Researcher: The target is the Copia protein from Araneus ventricosus.

Target sequence: MKINYKKCNLYDSDLSLYVDADWGSNSNDRKSVSGYLIMFCNNPILWCVNKQKCIALSSTEAEIIALSKGVQDLLWIKGIASEIVCVKNLIVYEDNQSCIKCIANENNLGRMKHIDIKLKFIRDIVSRNKIKIEYISTGNQIADMLTKALPKTKFCELLKLCNFKI

Starting binder: MKKTPKEKVLELAEEHAQRKKEEDDDDDDDSYTVLQLLIEGELHIFIPKGMSEELRKELERQQGVPAIEVKVKN

Modelled complex:
């Protein structure tokens, strides 16, 4: 299987995941929206928008729910890419510092069992795959467009940014 | 006959979408996943079943290529 990426140097490429959640964004049901984007060689190769069925009780919980799904797709894409190229690093970009601290085992979210299970899943995946967790400012979080004011104008802006970025 | 790279990616995308549908993971039906790949120098876009026609047309207009719907069995 051959997958060719626009302006791609196959020797020098990281596979990256951008994750964002918009906590309680729907005023009617208070459900959060997950958005994540997987980039390879500065090209978007997968993106997902997902309305969370559970009500997250904080922005950090909403991020963990989104991240648990994003890392699953990251590993799936890594499996596909590794048949063709050597993926150098797996990187997750996160703008929620409490979420980053939870992944680093510095914080716990307490009493929500289903969130605790997801957090432990994320920690295991990050450790086993040596995934780098990097902070980015909210202004640089390109997944933010997936979780806000869906779908037409923001969706189209994302497509333009992802196709033309180096 | 060997499958082309495009046919292999479509098959993998369909298996991935099927697995997500079969998981009891509490996600809302409003979710969608888009896969966008350069295959042999050509851009290919794979979209979920049920994406609105307006959104599909805008995606195709922006990217300059047709989108291919990923099939999922009920």
């Amino acid at each position: 299987m051959k997958i060719n990426y626009k302006k791609c140097n196959l020797y020098d490429s990281d596979l990256s995941l951008y994750v964002d959640a918009d906590w309680g964004s729907n005023s009617n049901d208070r459900k959060s929206v997950s958005g994540y984007l997987i980039m390879f060689c500065n090209n978007p190769i997968l993106w997902c928008v997902n309305k969370q069925k559970c009500i997250a009780l904080s922005s950090t919980e909403a991020e963990i729910i989104a991240l648990s799904k994003g890392v699953q797709d990251l590993l799936w894409i890594k499996g596909i890419a590794s048949e063709i190229v050597c993926v150098k690093n797996l990187i997750v970009y996160e703008d929620n510092q409490s979420c980053i601290k939870c992944i680093a085992n510095e914080n716990n979210l307490g009493r929500m069992k289903h969130i605790d299970i997801k957090l432990k899943f994320i920690r295991d995946i990050v450790s086993r795959n040596k995934i780098k967790i990097e902070y980015i400012s909210t202004g640089n979080q390109i997944a933010d467009m997936l979780t806000k004011a869906l779908p037409k104008t923001k969706f189209c802006e994302l497509l333009k940014l992802c196709n033309f970025k180096i | 006959m060997k499958k082309t790279p495009k046919e292999k990616v479509l098959e993998l995308a369909e298996e991935h979408a099927q697995r997500k549908k079969e998981e009891d993971d509490d996600d809302d039906d409003d979710s969608y996943t888009v896969l966008q790949l350069l295959i042999e120098g050509e851009l290919h876009i794979f979209i979920p079943k049920g994406m609105s026609e307006e959104l599909r047309k805008e995606l195709e207009r922006q990217q300059g290529v047709p989108a291919i719907e990923v099939k999922v069995k009920n």

Modeller: Every structure and outcome here is computed, and none is measured.

Researcher: What do the binder mutations K20M, D30S, L38I and Q63F do?

Modeller: This mutant is predicted to bind better and becomes the template. On helix 1, Lys20 bonded to the target's Tyr36 and Asp73, whereas Met20 lies against its Lys69 and Gln72. On helix 2, Phe63 replaces a hydrogen bond to target Asn163 with packing against Cys162 and Asn163. Loop residue Ser30 reaches target Leu150, while Ile38 only grazes the Asn4 and Tyr5 that leucine rested on. Added nonpolar contact may help, but no mutation is isolated.

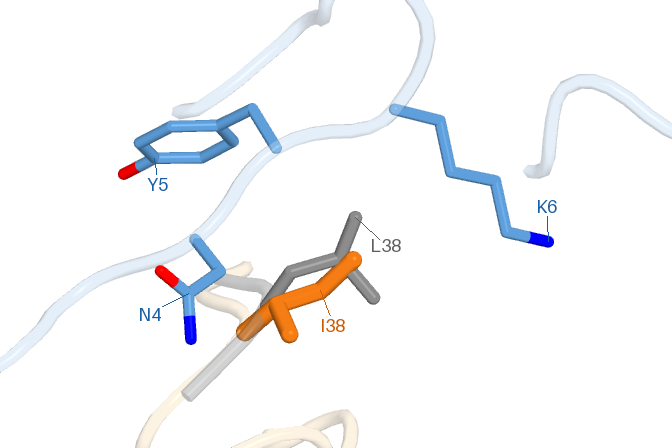
L38I beside target Asn4, Tyr5 and Lys6, with the old side chain gray, the new one orange and target residues blue. Dashes in these pictures mark polar contacts in a single prediction; the text follows the consensus of the predictions, so the two can differ.

Researcher: What about K8R and V9M?

Modeller: They are predicted to weaken binding sharply, leaving no reliable placement of the binder. Neither helix 1 position had a stable target contact, so contacts don't explain it.

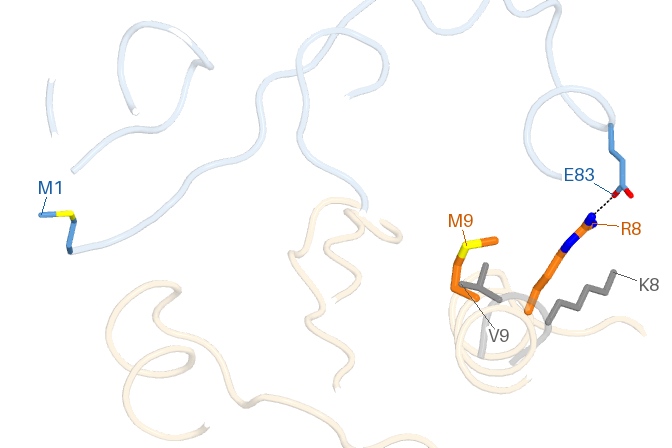
K8R and V9M with target Met1 and Glu83.

Researcher: And L35V, Q36I, E54D and L59V?

Modeller: The mutant is predicted to bind far worse, with no trustworthy complex. In binder strand 1, Leu35 touched target Leu46 and Trp76, and Gln36 paired with Ile45. In helix 2, Glu54 formed a salt bridge with target Lys152, and Leu59 met Leu159. The shorter replacements may fail to reach these partners.

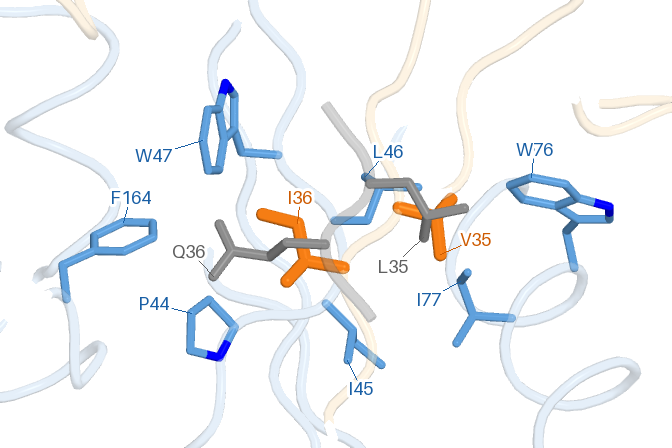
Q36I and L35V near target Ile45, Leu46, Trp47 and Trp76.

Researcher: How do D24E and L43I fare?

Modeller: Predicted binding is much weaker, and the binder's position becomes uncertain. Asp24 on helix 1 had a salt bridge to target Lys69, while Leu43 on strand 2 had no lasting contact. Both mutations are conservative, and the cause is unclear.

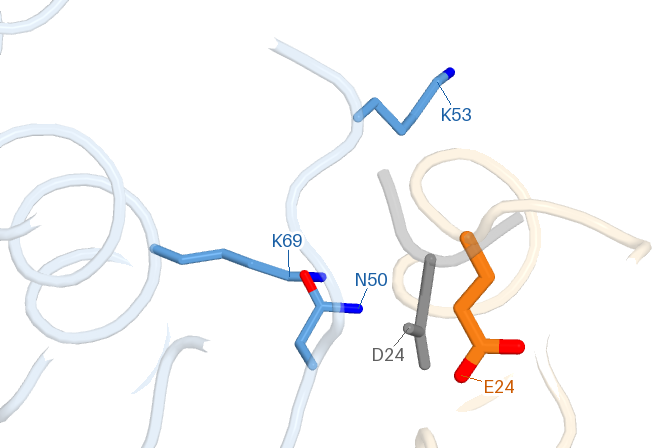
D24E with target Asn50, Lys53 and Lys69.

Researcher: What happens with G41F and F63Y?

Modeller: They too are predicted to weaken binding greatly, with no dependable pose. Phe63 lay against target Cys162 and Asn163, where an added hydroxyl might fit poorly. Alternatively, the loop at Gly41, which made no steady contact, may need glycine's freedom to turn.

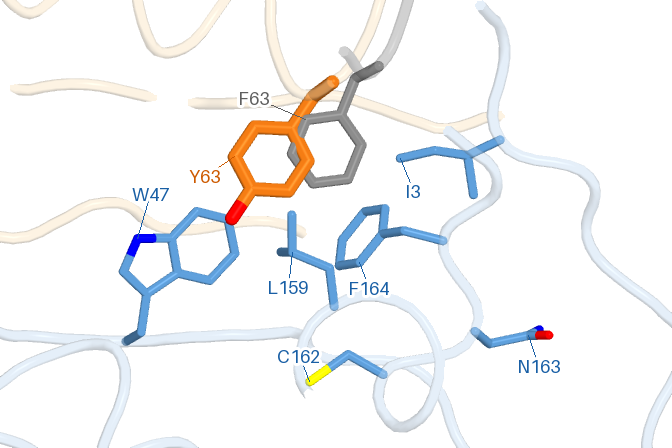
F63Y near target Leu159, Cys162, Asn163 and Phe164.

Researcher: What of D25G with L35V?

Modeller: This pair is predicted to bind far worse and cannot be placed confidently. Glycine removes the loop side chain that touched target Lys53. Valine again shortens the one that reached target Leu46 and Trp76, which makes it a suspect, though it never appears alone.

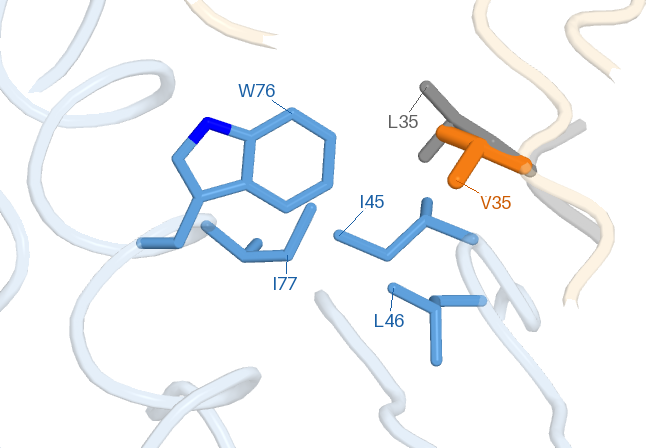
L35V with target Ile45, Leu46, Trp76 and Ile77.

Researcher: And D24H, V34M, L35M and I38H?

Modeller: Predicted binding drops steeply, with no credible complex. His24 removes the charge that paired with target Lys69, and His38 replaces a marginal contact. Val34 paired backbones with target Trp47, and Leu35 sat against Leu46 and Trp76. Flexible methionines might support this strand pairing less well.

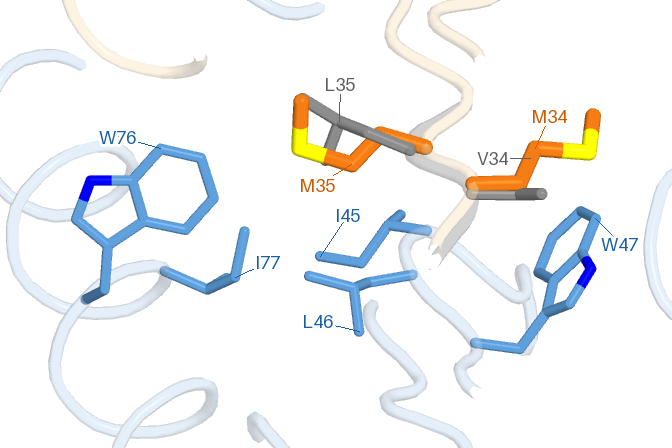
L35M and V34M near target Leu46, Trp47 and Trp76.

Researcher: How about E22Y with V34M?

Modeller: The mutant is predicted to bind much worse, again without a reliable pose. Glu22 on helix 1 had no stable contact, so suspicion falls on the recurring V34M. Beta-branched valine favors strands and may fit better against target Trp47.

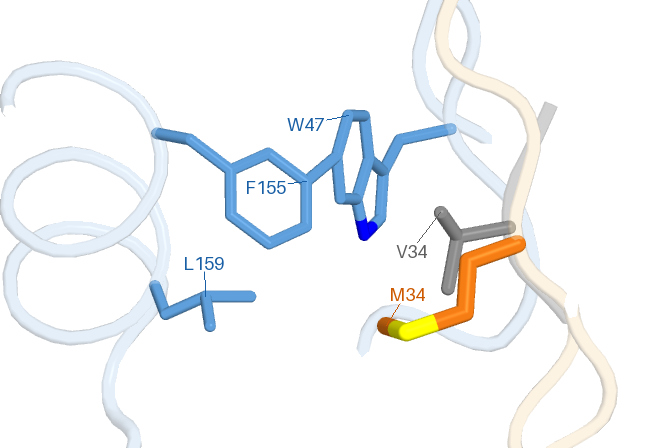
V34M with target Trp47, Phe155 and Leu159.

Researcher: What do V9M and D24F do?

Modeller: They are predicted to strengthen binding, and the template takes both. Met9 reaches target Met1, Trp76 and Ile80, where valine made no steady contact. Phe24 trades the salt bridge to target Lys69 for packing on Ser68, Lys69 and Gln72, so that charge pair seems dispensable. Long polar side chains have carbon stems that a ring can rest on. The earlier loss with V9M may reflect K8R or the pairing.

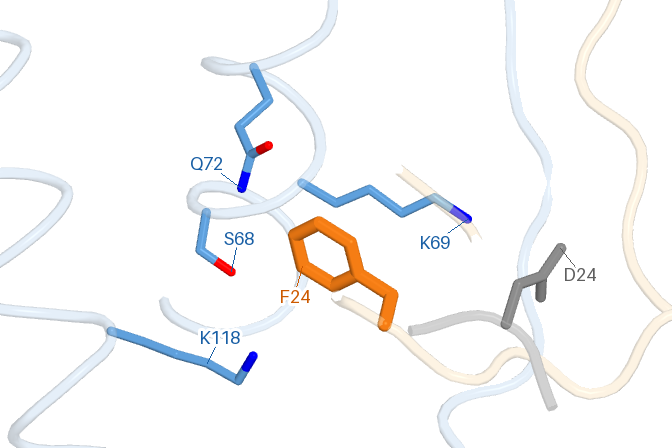
D24F with target Ser68, Lys69, Gln72 and Lys118, the old binder overlaid on the new pose.

Researcher: And E40D with L59I?

Modeller: Predicted binding is about unchanged, so the template stays. Asp40 in the loop skims target Lys2 and Asn4 as glutamate did. Ile59 keeps leucine's contacts with target Phe155 and Leu159, suggesting that either hydrophobic shape fits.

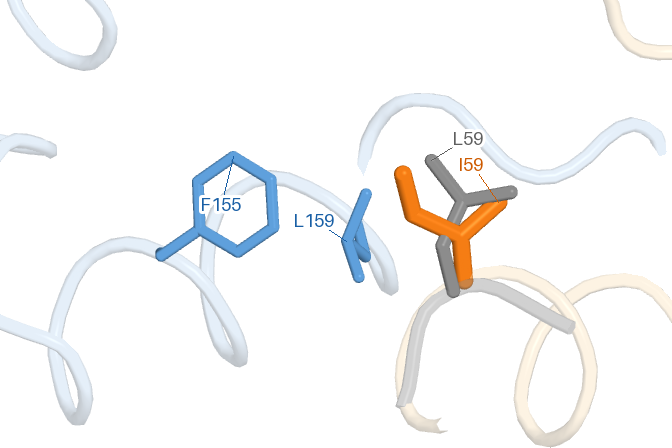
L59I with target Phe155 and Leu159.

Researcher: What about M9E and I39F?

Modeller: These are predicted to weaken binding severely, leaving the pose uncertain. Glu9 puts a charge where methionine met target Met1, Trp76 and Ile80, a likely mismatch. Ile39 only brushed target Lys2, but a bulkier ring in strand 1 could also contribute.

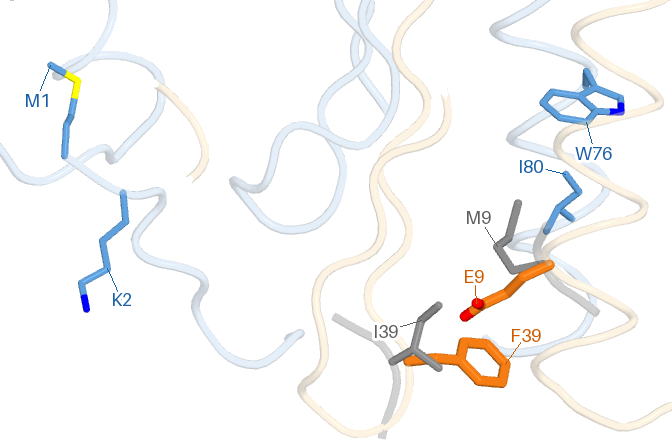
M9E and I39F with target Met1, Lys2, Trp76 and Ile80.

Researcher: How does E40D fare alongside L55K?

Modeller: The mutant is predicted to bind far worse. The binder shifts, and neither new residue holds a target contact. Since E40D was tolerated with L59I, the likelier cause is charged lysine replacing the helix 2 leucine that rested on target Phe155.

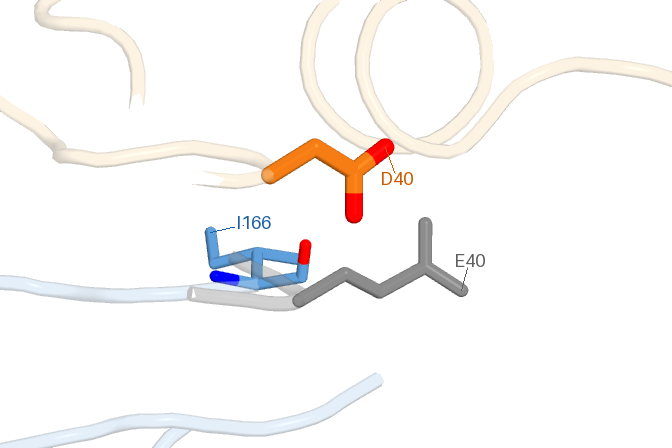
E40D with target Ile166.

Researcher: What happens with H16Y and V34Y?

Modeller: Binding is predicted to be much worse, with no convincing placement. His16 on helix 1 hydrogen-bonded to target Asp73 and lay against Trp76, while Val34 sat on Trp47. Tyrosine may be too large at either site.

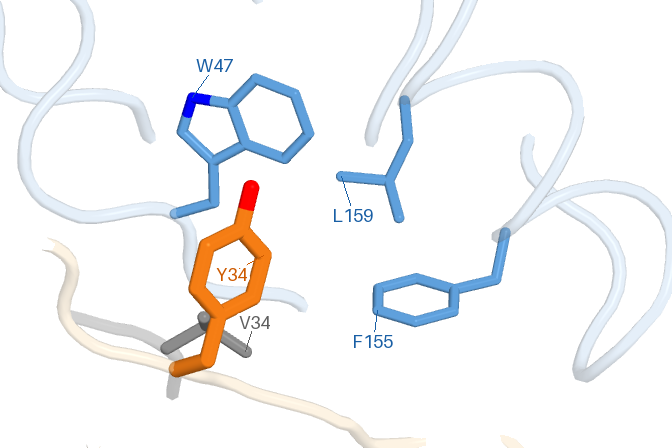
V34Y with target Trp47, Phe155 and Leu159.

Researcher: And D29P with P66E?

Modeller: This mutant is predicted to bind better and becomes the template. Neither loop position has a steady target contact before or after, so the effect looks indirect. Proline may stiffen its loop, where Asp26 gains a hydrogen bond to target Asn50 and Asp28 meets Lys51. Elsewhere, some contacts go, including binder Leu55's with target Phe155.

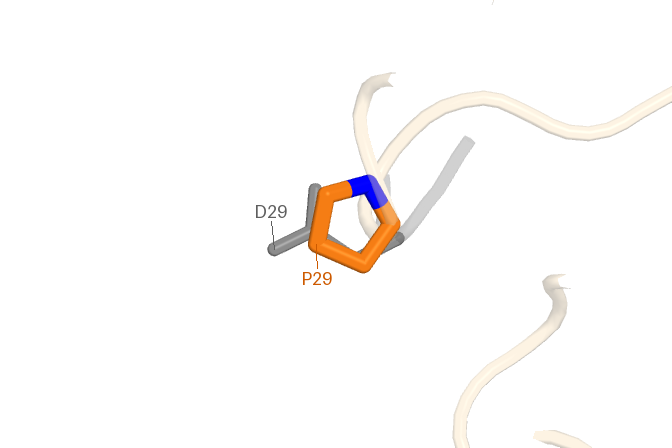
D29P, with no target residue close enough to draw.

Researcher: What do L12F and E23G do?

Modeller: They are predicted to weaken binding greatly. Phe12 keeps leucine's contact with target Ile80 and adds Trp76, but binder Met9 loses Trp76. Gly23 gives up glutamate's hydrogen bond to target Gln72, and binder Met20 also leaves that residue. Crowding by the ring or loosening of helix 1 by glycine could be responsible.

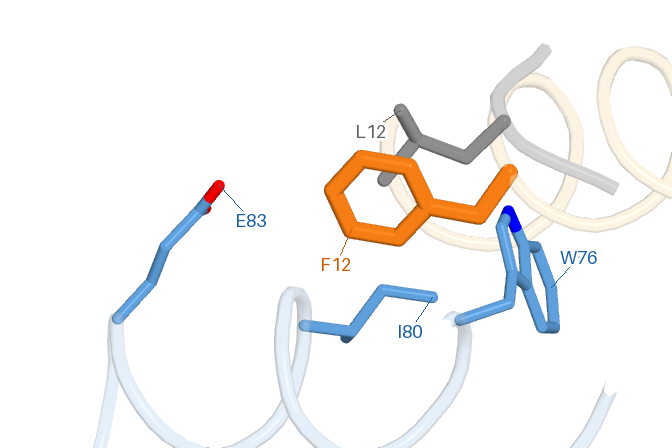
L12F with target Trp76, Ile80 and Glu83.

Researcher: How about S31E and F63Q?

Modeller: The pair is predicted to bind far worse. In the loop, Glu31 gains a salt bridge to target Lys69 but loses serine's hydrogen bond to the Lys51 backbone. Phe63 lay on target Phe155 and Leu159, whereas Gln63 touches Ile3 and Leu159. A polar amide probably suits this hydrophobic patch less well, though either mutation could matter.

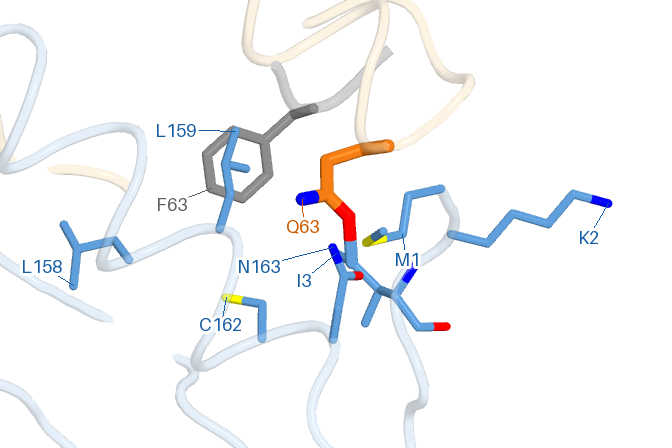
F63Q near target Ile3, Leu159, Cys162 and Asn163.

Researcher: And P5A, L12N, Q36L and L55E?

Modeller: This mutant is predicted to bind worse. Position 5 has no stable contact either way. Asn12 swaps packing on target Ile80 for a hydrogen bond to Trp76, and Glu55 loses leucine's contact with Pro151. Leu36 keeps the pairing with target Ile45 and meets Trp47 and Phe164, but loses the hydrogen bond to Pro44's backbone. Losing hydrophobic contact on both helices may outweigh the gains.

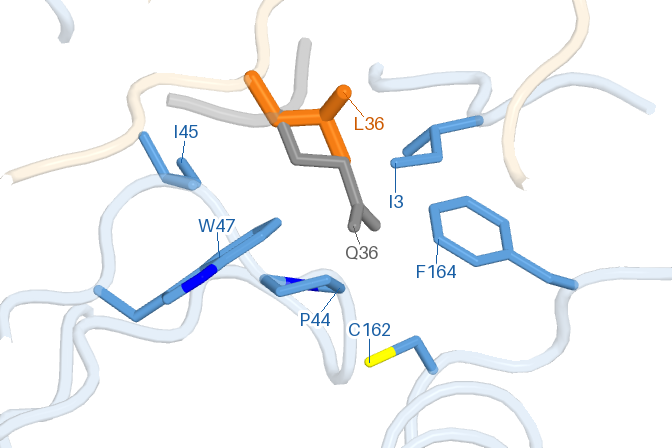
Q36L near target Pro44, Ile45, Trp47 and Phe164.

Researcher: Which design comes out best?

Modeller: The one carrying V9M, K20M, D24F, D29P, D30S, L38I, Q63F and P66E. It is predicted to bind far better than the start, with a confidently modelled interface.

Final binder: MKKTPKEKMLELAEEHAQRMKEEFDDDDPSSYTVLQLIIEGELHIFIPKGMSEELRKELERQFGVEAIEVKVKN

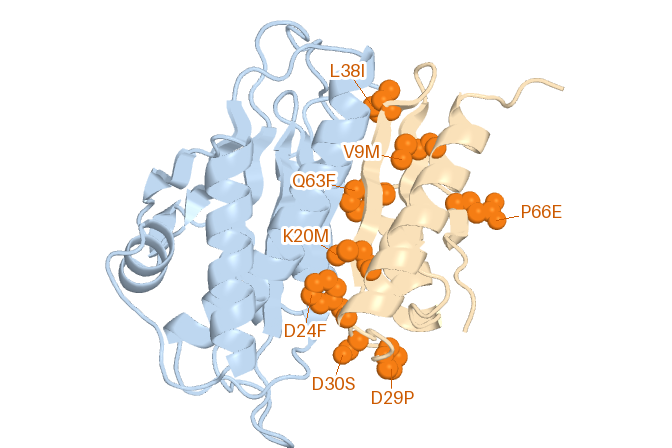
The final complex, with the target pale blue, the binder pale orange and side chains that differ from the start as orange spheres.

Researcher: What does this target want from a binder?

Modeller: The predictions favor a strand flanked by two largely hydrophobic helix faces. Binder Tyr32, Val34 and Gln36 pair backbones with target Val49, Trp47 and Ile45, while Leu35 reaches Leu46 and Trp76.

On helix 1, they favor nonpolar Met9 and Leu12 against target Trp76 and Ile80, with His16 bonding to Asp73. Met20 and Phe24 cover the target's Gln72 and Lys69 region, and Glu23 bonds to Gln72. On helix 2, they favor Leu55, leucine or isoleucine at 59, and Phe63 around target Pro151, Phe155 and Leu159. In the binder's loop, aspartates and Ser31 supply polar partners for target Asn50, Lys51 and Lys53.

They argue against charges at binder positions 9 and 55, larger residues at 34, replacing Leu35 or Phe63, and glycine at 23 or 25. Because the mutations come in groups, each single-position preference remains an inference.